A binder for this PRC-barrel domain protein from Jannaschia faces a surface of mixed chemistry. Small nonpolar side chains and exposed backbone lie among charged groups, most of them acidic. The problem is to cover the greasy parts while leaving the polar ones a partner or access to water.

Target sequence: MRPLHILSILTLPIIPMPASAQSLPDRQDVLSSATDVASEIADAAEDRLLIADILGREMIGADGNSIGTVENFVVLPGGNLVAAVIARKDGSRIALPWKAVQAGLAVEGSDITLPMSGEEIDGSEPLRKLTDSLDL

Starting minibinder, 91 residues: NKASIKPILDFFRDQGKGISEESTKNYIVKQINKFLSKDRSLEEIKEFFKEMKELLEELRSEGILSEKLVDELIEILDEKREEAIEKKLNQ

Backbone model:
């Protein structure tokens, strides 16, 4: 009986051990994370945004017409802010990419001026697909 | 207090070719007018117009905005900058 028969069972499941022990943070890991976040906030200075300061603000298209008001935001499970939800006058909802809203916030003012006209927004296949992908 | 135009540059790099020249012009002019609607220091005025001009030149060099549109917008920028500086110096 040769041990070669046992060695041919080297097909033993090679289970790469996940870092499951790393998924159990202790108290020190939590406190260190808070310190890192505080540093990031301090580094952002006046460039930081509070969601409460944006909610309810009117969005104006490049043509000067109202698009609607900021009603909500979309944050993905990874923490990324990816879209704003706009309430239209007709009661419908649309989503806009966060980059477009950031461009509208670039110069401080009472409204958020988008780089697109209302017609360009209404005719945009990518924006319609974005809106359809959300449960609005 | 301070206008940050980087989000404008980032948006136009990503989506600018899909925006009409009329909408682009109207948007840029509205942002200039929004900036000037607040009381600004001379240094803020000079810095804003410098950064806006650099943004337009970069978008032109990347082929996102046409030469004609950028030339028109730079002329508007230069006129508005001169007006704002003169107004500030006469305070």

All structures and outcomes here are computed, and none has been tested by experiment. Each trial mutates the reference, meaning the best binder so far, and is compared with it.

## Trial 1: Phe11Tyr/Gln31Glu

Phe11, in the binder's first helix, rests against target Lys99, Ala100, Ala103 and Pro115. Gln31, in the second, hydrogen-bonds to the target's Ala103 backbone. Predicted binding is greatly reduced, and no reliable pose emerges. Burying a hydroxyl or a new charge could be costly, but the two effects cannot be separated.

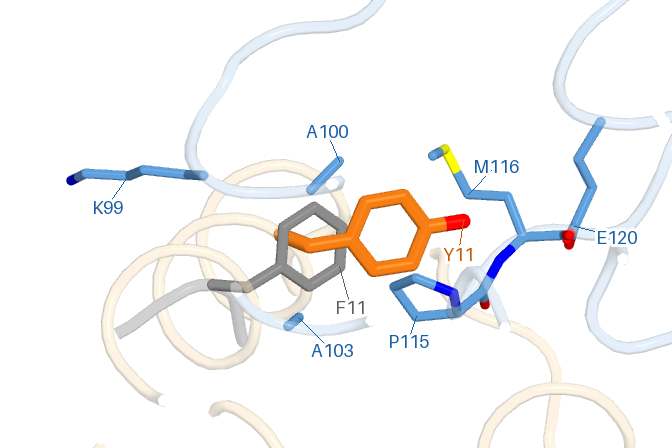
Phe11Tyr overlaid on the reference pose, with the old side chain gray, the new one orange, and target residues including Lys99, Ala103 and Pro115 blue. Throughout, dashed lines are the polar contacts of just the one model drawn; some don't hold up in repeat predictions, and the text doesn't count them.

## Trial 2: Tyr27Phe

In the second helix, Tyr27 lies across target Thr113, Leu114 and Pro115 and hydrogen-bonds to the Ala103 backbone. The variant badly underperforms in silico. Its placement is uncertain, and the lost hydroxyl may matter in this particular sequence context.

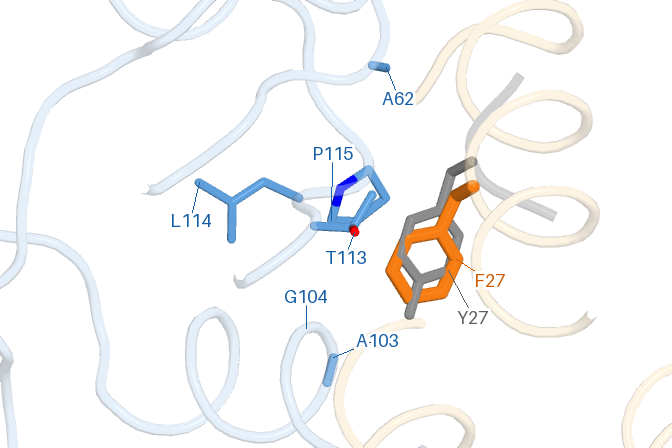
Tyr27Phe beside target Ala103, Thr113, Leu114 and Pro115.

## Trial 3: Ser4Ala

Ser4, in the binder's opening loop, pairs backbone to backbone with target Ala106. Predicted affinity is far lower with alanine, and the complex is poorly defined. Alanine could make the same bond, so that contact does not explain the loss.

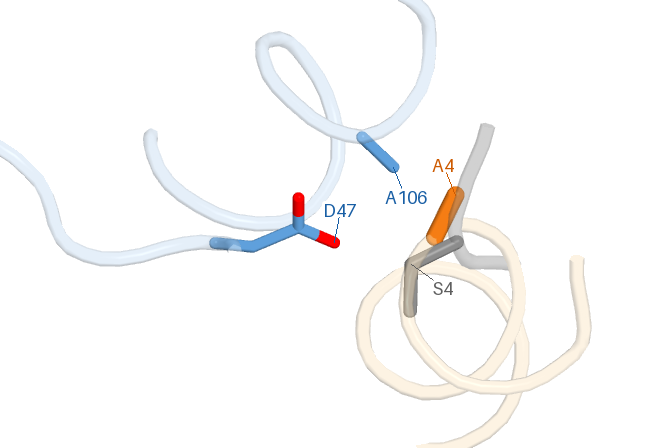
Ser4Ala near target Asp47 and Ala106.

## Trial 4: Pro7Phe/Ser20Lys

Pro7, in the first helix, touches target Gln102, while loop residue Ser20 holds target Glu120 through both backbone and side chain. The pair is predicted to be highly damaging. No clear pose remains, perhaps because the ring is too bulky or lysine cannot reproduce serine's short hydrogen bond.

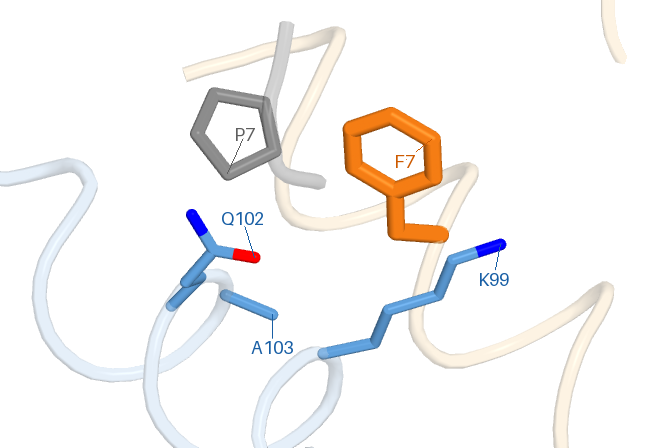
Pro7Phe overlaid on the reference pose, near target Lys99, Gln102 and Ala103.

## Trial 5: Ser20Tyr/Phe48Met

These mutations replace the serine bonded to target Glu120 and a third-helix ring that meets target Val107. The variant is predicted to bind much more weakly and has no settled placement. Losing serine's bond is again plausible, though Met48 may contribute.

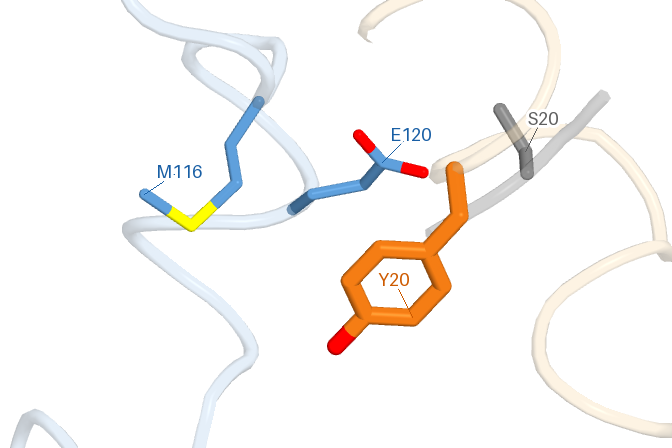
Ser20Tyr overlaid on the reference pose, beside target Met116 and Glu120.

## Trial 6: Pro7Ser/Tyr27Phe

Binder Pro7 contacts target Gln102, and binder Tyr27 links the target's Ala103 backbone to the stretch from Thr113 to Pro115. Predicted binding is sharply reduced, although a pose survives. Ser7 still reaches Gln102, and Phe27 covers the same stretch plus Ala103. Neither Phe27 nor binder Gln31 now hydrogen-bonds to Ala103, a loss that may go uncompensated here.

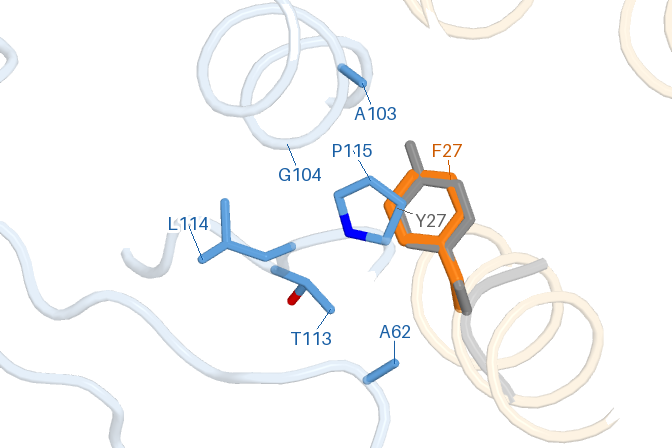
Tyr27Phe among target Ala103, Gly104, Thr113 and Pro115.

## Trial 7: Lys38Phe

Lys38, in the loop after the second helix, only grazes target Glu108. Predicted affinity is higher with phenylalanine, and this variant becomes the reference. The ring settles against target Gly109, whose lack of a side chain probably suits a flat partner. Elsewhere, binder Lys2 gains hydrogen bonds to target Glu46 and Glu108, and Phe11 reaches target Met116, while binder Lys34 loses its bond to target Gly104.

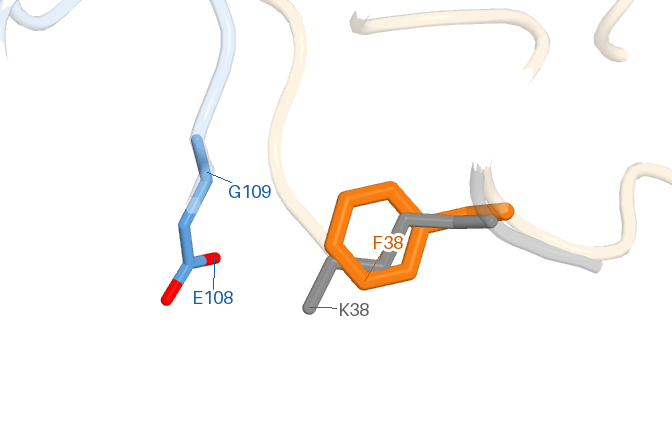
Lys38Phe next to target Glu108 and Gly109.

## Trial 8: Tyr27His/Lys30Ser

Both second-helix residues lean on target Thr113, and Lys30 also meets target Ala62. The variant underperforms the new reference in silico by a wide margin, with no dependable pose. The smaller polar side chains may leave this patch poorly covered.

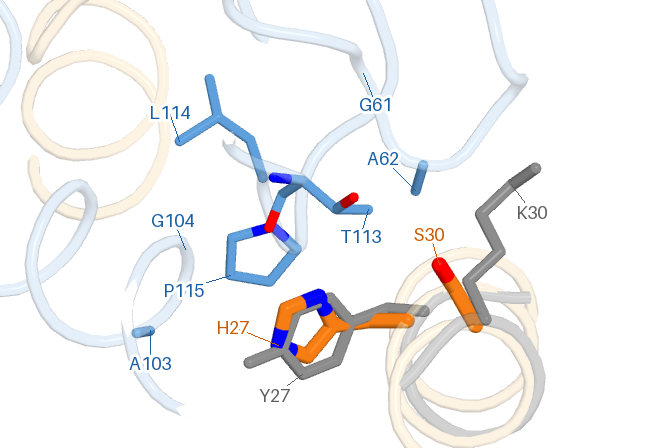
Tyr27His/Lys30Ser overlaid on the reference pose, near target Ala62, Ala103 and Thr113.

## Trial 9: Tyr27Leu/Phe48Tyr

Tyr27 spans target Thr113 to Pro115, whereas Phe48 now only brushes target Val107. Predicted affinity is much lower, and the binder's position is unresolved. Leucine may be a poor substitute for a flat ring, but the hydroxyl added at 48 could also be responsible.

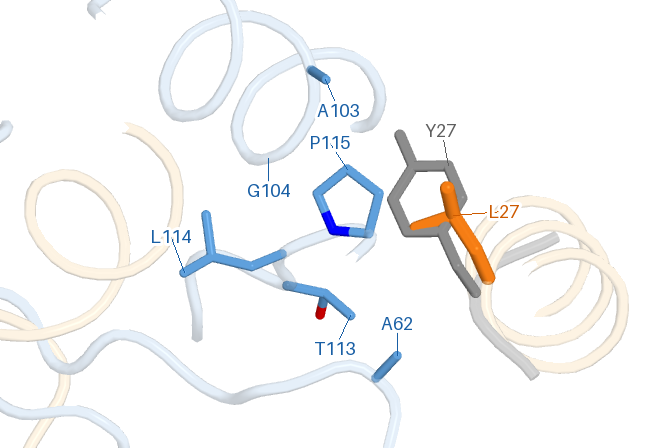
Tyr27Leu overlaid on the reference pose, facing target Thr113, Leu114 and Pro115.

## Trial 10: Lys6Asn/Ile19Val

Lys6, in the first helix, has no lasting target contact, while loop residue Ile19 sits against target Met116. Together the mutations are predicted to be severely damaging. With no trustworthy pose to inspect, suspicion falls on the shortened nonpolar side chain at 19.

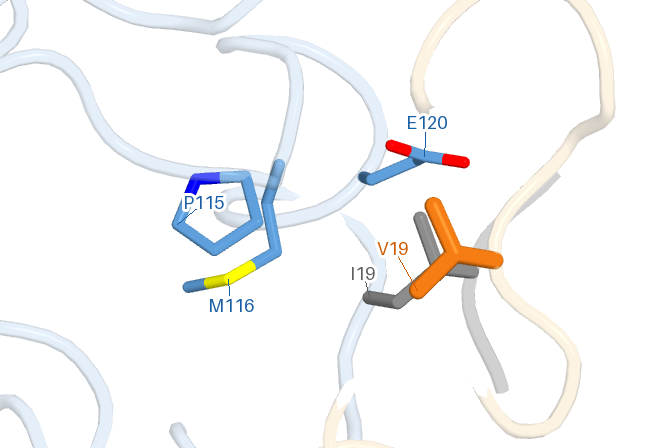
Ile19Val overlaid on the reference pose, near target Pro115, Met116 and Glu120.

## Trial 11: Lys30Arg/Phe48Val

Lys30 contacts target Ala62 and Thr113, and Phe48 skims target Val107. Predicted binding is essentially unchanged, so the reference stays. Arg30 keeps the Thr113 contact and hydrogen-bonds to the Ala62 backbone, while Val48 has no consistent target partner. The ring at 48 appears dispensable in this combination.

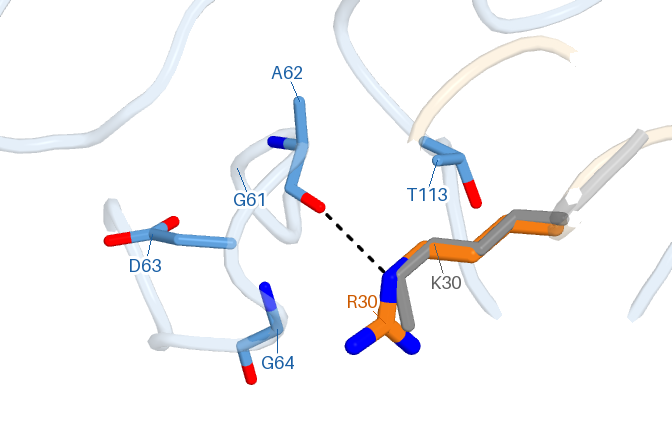
Lys30Arg beside target Ala62, Asp63 and Thr113.

## Trial 12: Pro7Glu/Phe11Tyr

Pro7 meets target Gln102, and Phe11 nestles among target Lys99, Ala100, Ala103, Pro115 and Met116. This variant is predicted to bind far more weakly and lacks a convincing pose. The echo of trial 1 suggests that a hydroxyl fits poorly at 11, though neither trial isolates it.

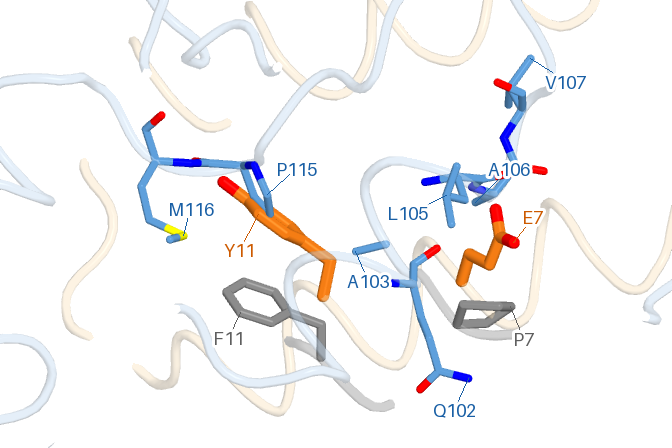
Pro7Glu/Phe11Tyr overlaid on the reference pose, with target Gln102, Ala103, Ala106 and Pro115.

## Trial 13: Pro7Ile

Here only the proline facing target Gln102 changes. Predicted affinity is lower. Ile7 keeps that contact and binder Ser4 gains contacts with target Ala106, but binder Lys2 loses its hydrogen bonds to target Glu46 and Glu108. Proline's rigidity may help position the opening loop.

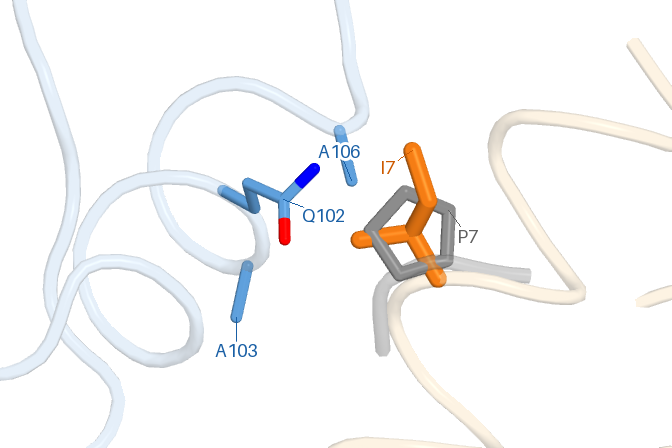
Pro7Ile near target Gln102, Ala103 and Ala106.

## Trial 14: Ile19Val

This mutation trims one carbon from the side chain touching target Met116. Predicted binding is drastically reduced, leaving no reliable pose. Valine alone is thus enough for a loss like that in trial 10, possibly because it cannot reach as far.

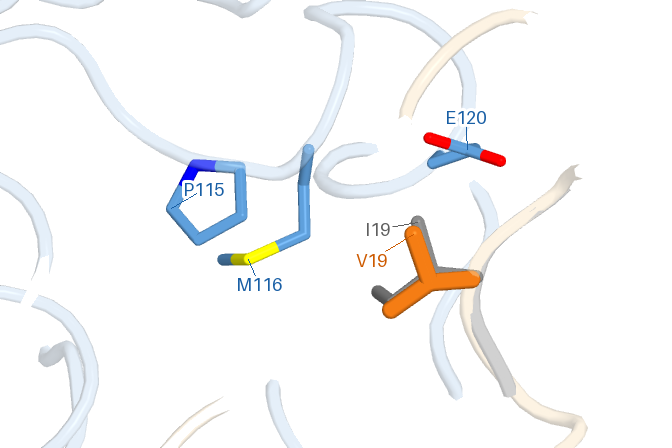
Ile19Val overlaid on the reference pose, beside target Pro115 and Met116.

## Trial 15: Gln15Tyr/Tyr27Phe

Gln15, in the first helix, makes no persistent target contact, while Tyr27 bonds to the target's Ala103 backbone and covers Thr113 to Pro115. The pair outperforms the reference in silico and is carried forward alongside Phe38.

Tyr15 lies against target Lys99, and Phe27 keeps the ring's packing while trading the Ala103 hydrogen bond for nonpolar contact. Binder Gln31 also loses its Ala103 bond, but binder Ile8 now touches that alanine and Lys34 regains target Gly104. Since Tyr27Phe was damaging earlier, its effect seems to depend on context, perhaps supplied by Tyr15 or Phe38.

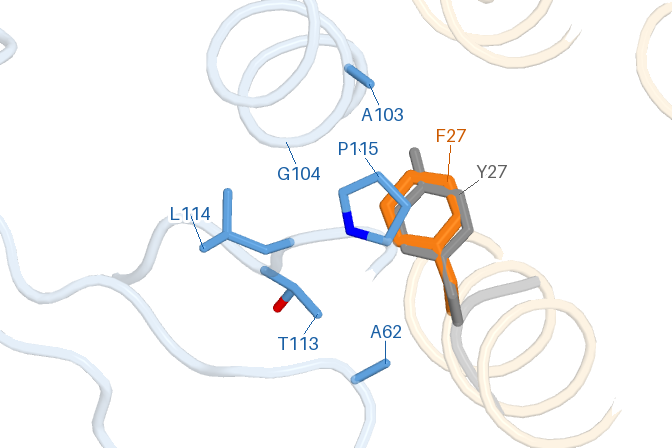
Tyr27Phe with target Ala103, Gly104, Leu114 and Pro115.

## Trial 16: Gly18Leu

Gly18 ends the first helix and has no regular target partner. Leucine is predicted to be tolerated, without a clear gain, and is not kept. It makes only glancing contact with target Glu120, probably too little to matter, while binder Tyr15 picks up target Pro97.

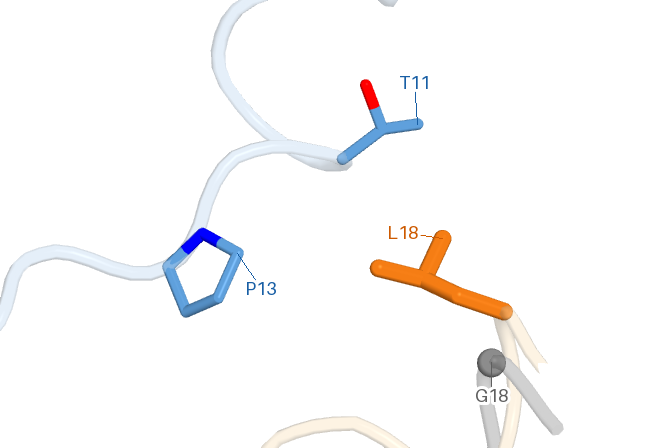
Gly18Leu with target Thr11 and Pro13.

## Trial 17: Pro7Ile/Gly18Leu

Pro7 now touches target Gln102 and Ala106, while Gly18 remains off the interface. The variant is predicted to bind more weakly. Ile7 keeps both contacts and Leu18 finds none, but binder Lys2 loses its backbone pairing with target Glu108, and Ala3 leaves target Val107. As in trial 13, replacing proline seems to unsettle the opening loop.

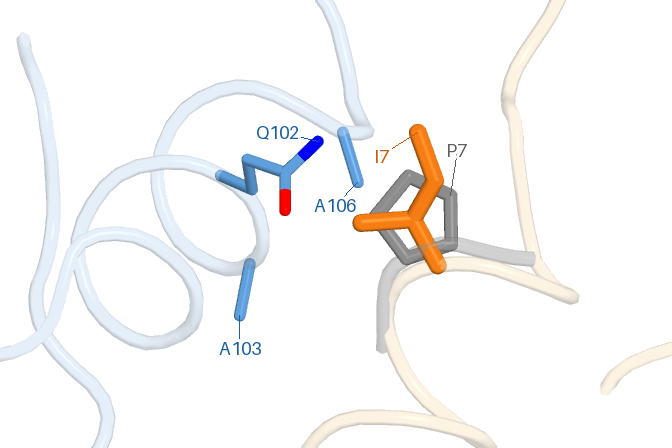
Pro7Ile beside target Gln102, Ala103 and Ala106.

## Trial 18: Ala3Lys/Phe11Leu

Ala3, in the opening loop, touches target Val107, and Phe11 bridges the target's Lys99 helix to Pro115 and Met116. Predicted affinity is far lower. Lys3 merely skirts target Glu46, Asp47 and Ala106, Leu11 misses Met116, and the loop's backbone pairings with target Ala106 and Glu108 disappear. Either mutation could drive the loss.

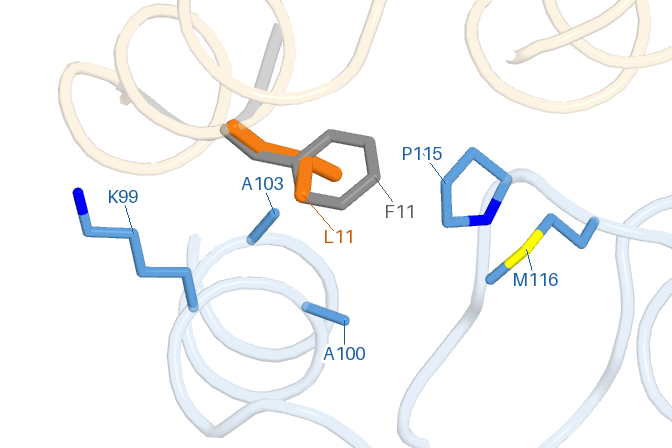
Phe11Leu among target Lys99, Ala100, Ala103, Pro115 and Met116.

## What this target wants

The best design combines Gln15Tyr/Tyr27Phe/Lys38Phe. It far outperforms the start in silico, and its interface is modelled with confidence.

Final sequence: NKASIKPILDFFRDYGKGISEESTKNFIVKQINKFLSFDRSLEEIKEFFKEMKELLEELRSEGILSEKLVDELIEILDEKREEAIEKKLNQ

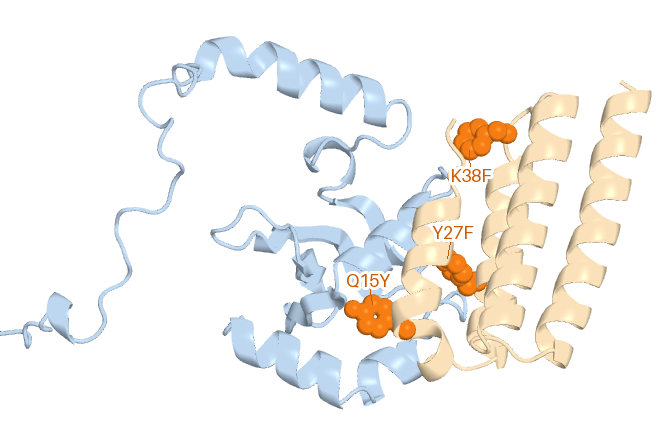
The whole final complex, with the target pale blue, the binder pale orange and the Gln15Tyr/Tyr27Phe/Lys38Phe side chains as orange spheres.

The predictions favor a nonpolar center, with binder Phe11 and an aromatic ring at 27 over target Ala103 and Pro115, and Ile19 against target Met116. They also favor rings at the edges: Phe38 by the target's Glu108 loop, which helps on its own, and Tyr15 on target Lys99, tested only together with Phe27.

Polar contacts frame this center in the model. The backbones of binder Lys2 and Ser4 pair with target Glu108 and Ala106, apparently helped by Pro7. Binder Ser20 and Ser23 offer small hydroxyl side chains to target Glu120, and Lys34 bonds to the target backbone at Gly104, Val107 and Asp111, although positions 23 and 34 are untested. A long basic side chain appears to suit binder position 30, while 18 and 48 show some latitude.

The clearest changes to avoid are replacing Pro7, swapping Ser4 for alanine, shortening Ile19 and making Tyr27Phe alone in the starting design. Changes at 11 or 20, and histidine or leucine at 27, are also disfavored in the predictions, though that evidence comes only from paired mutations.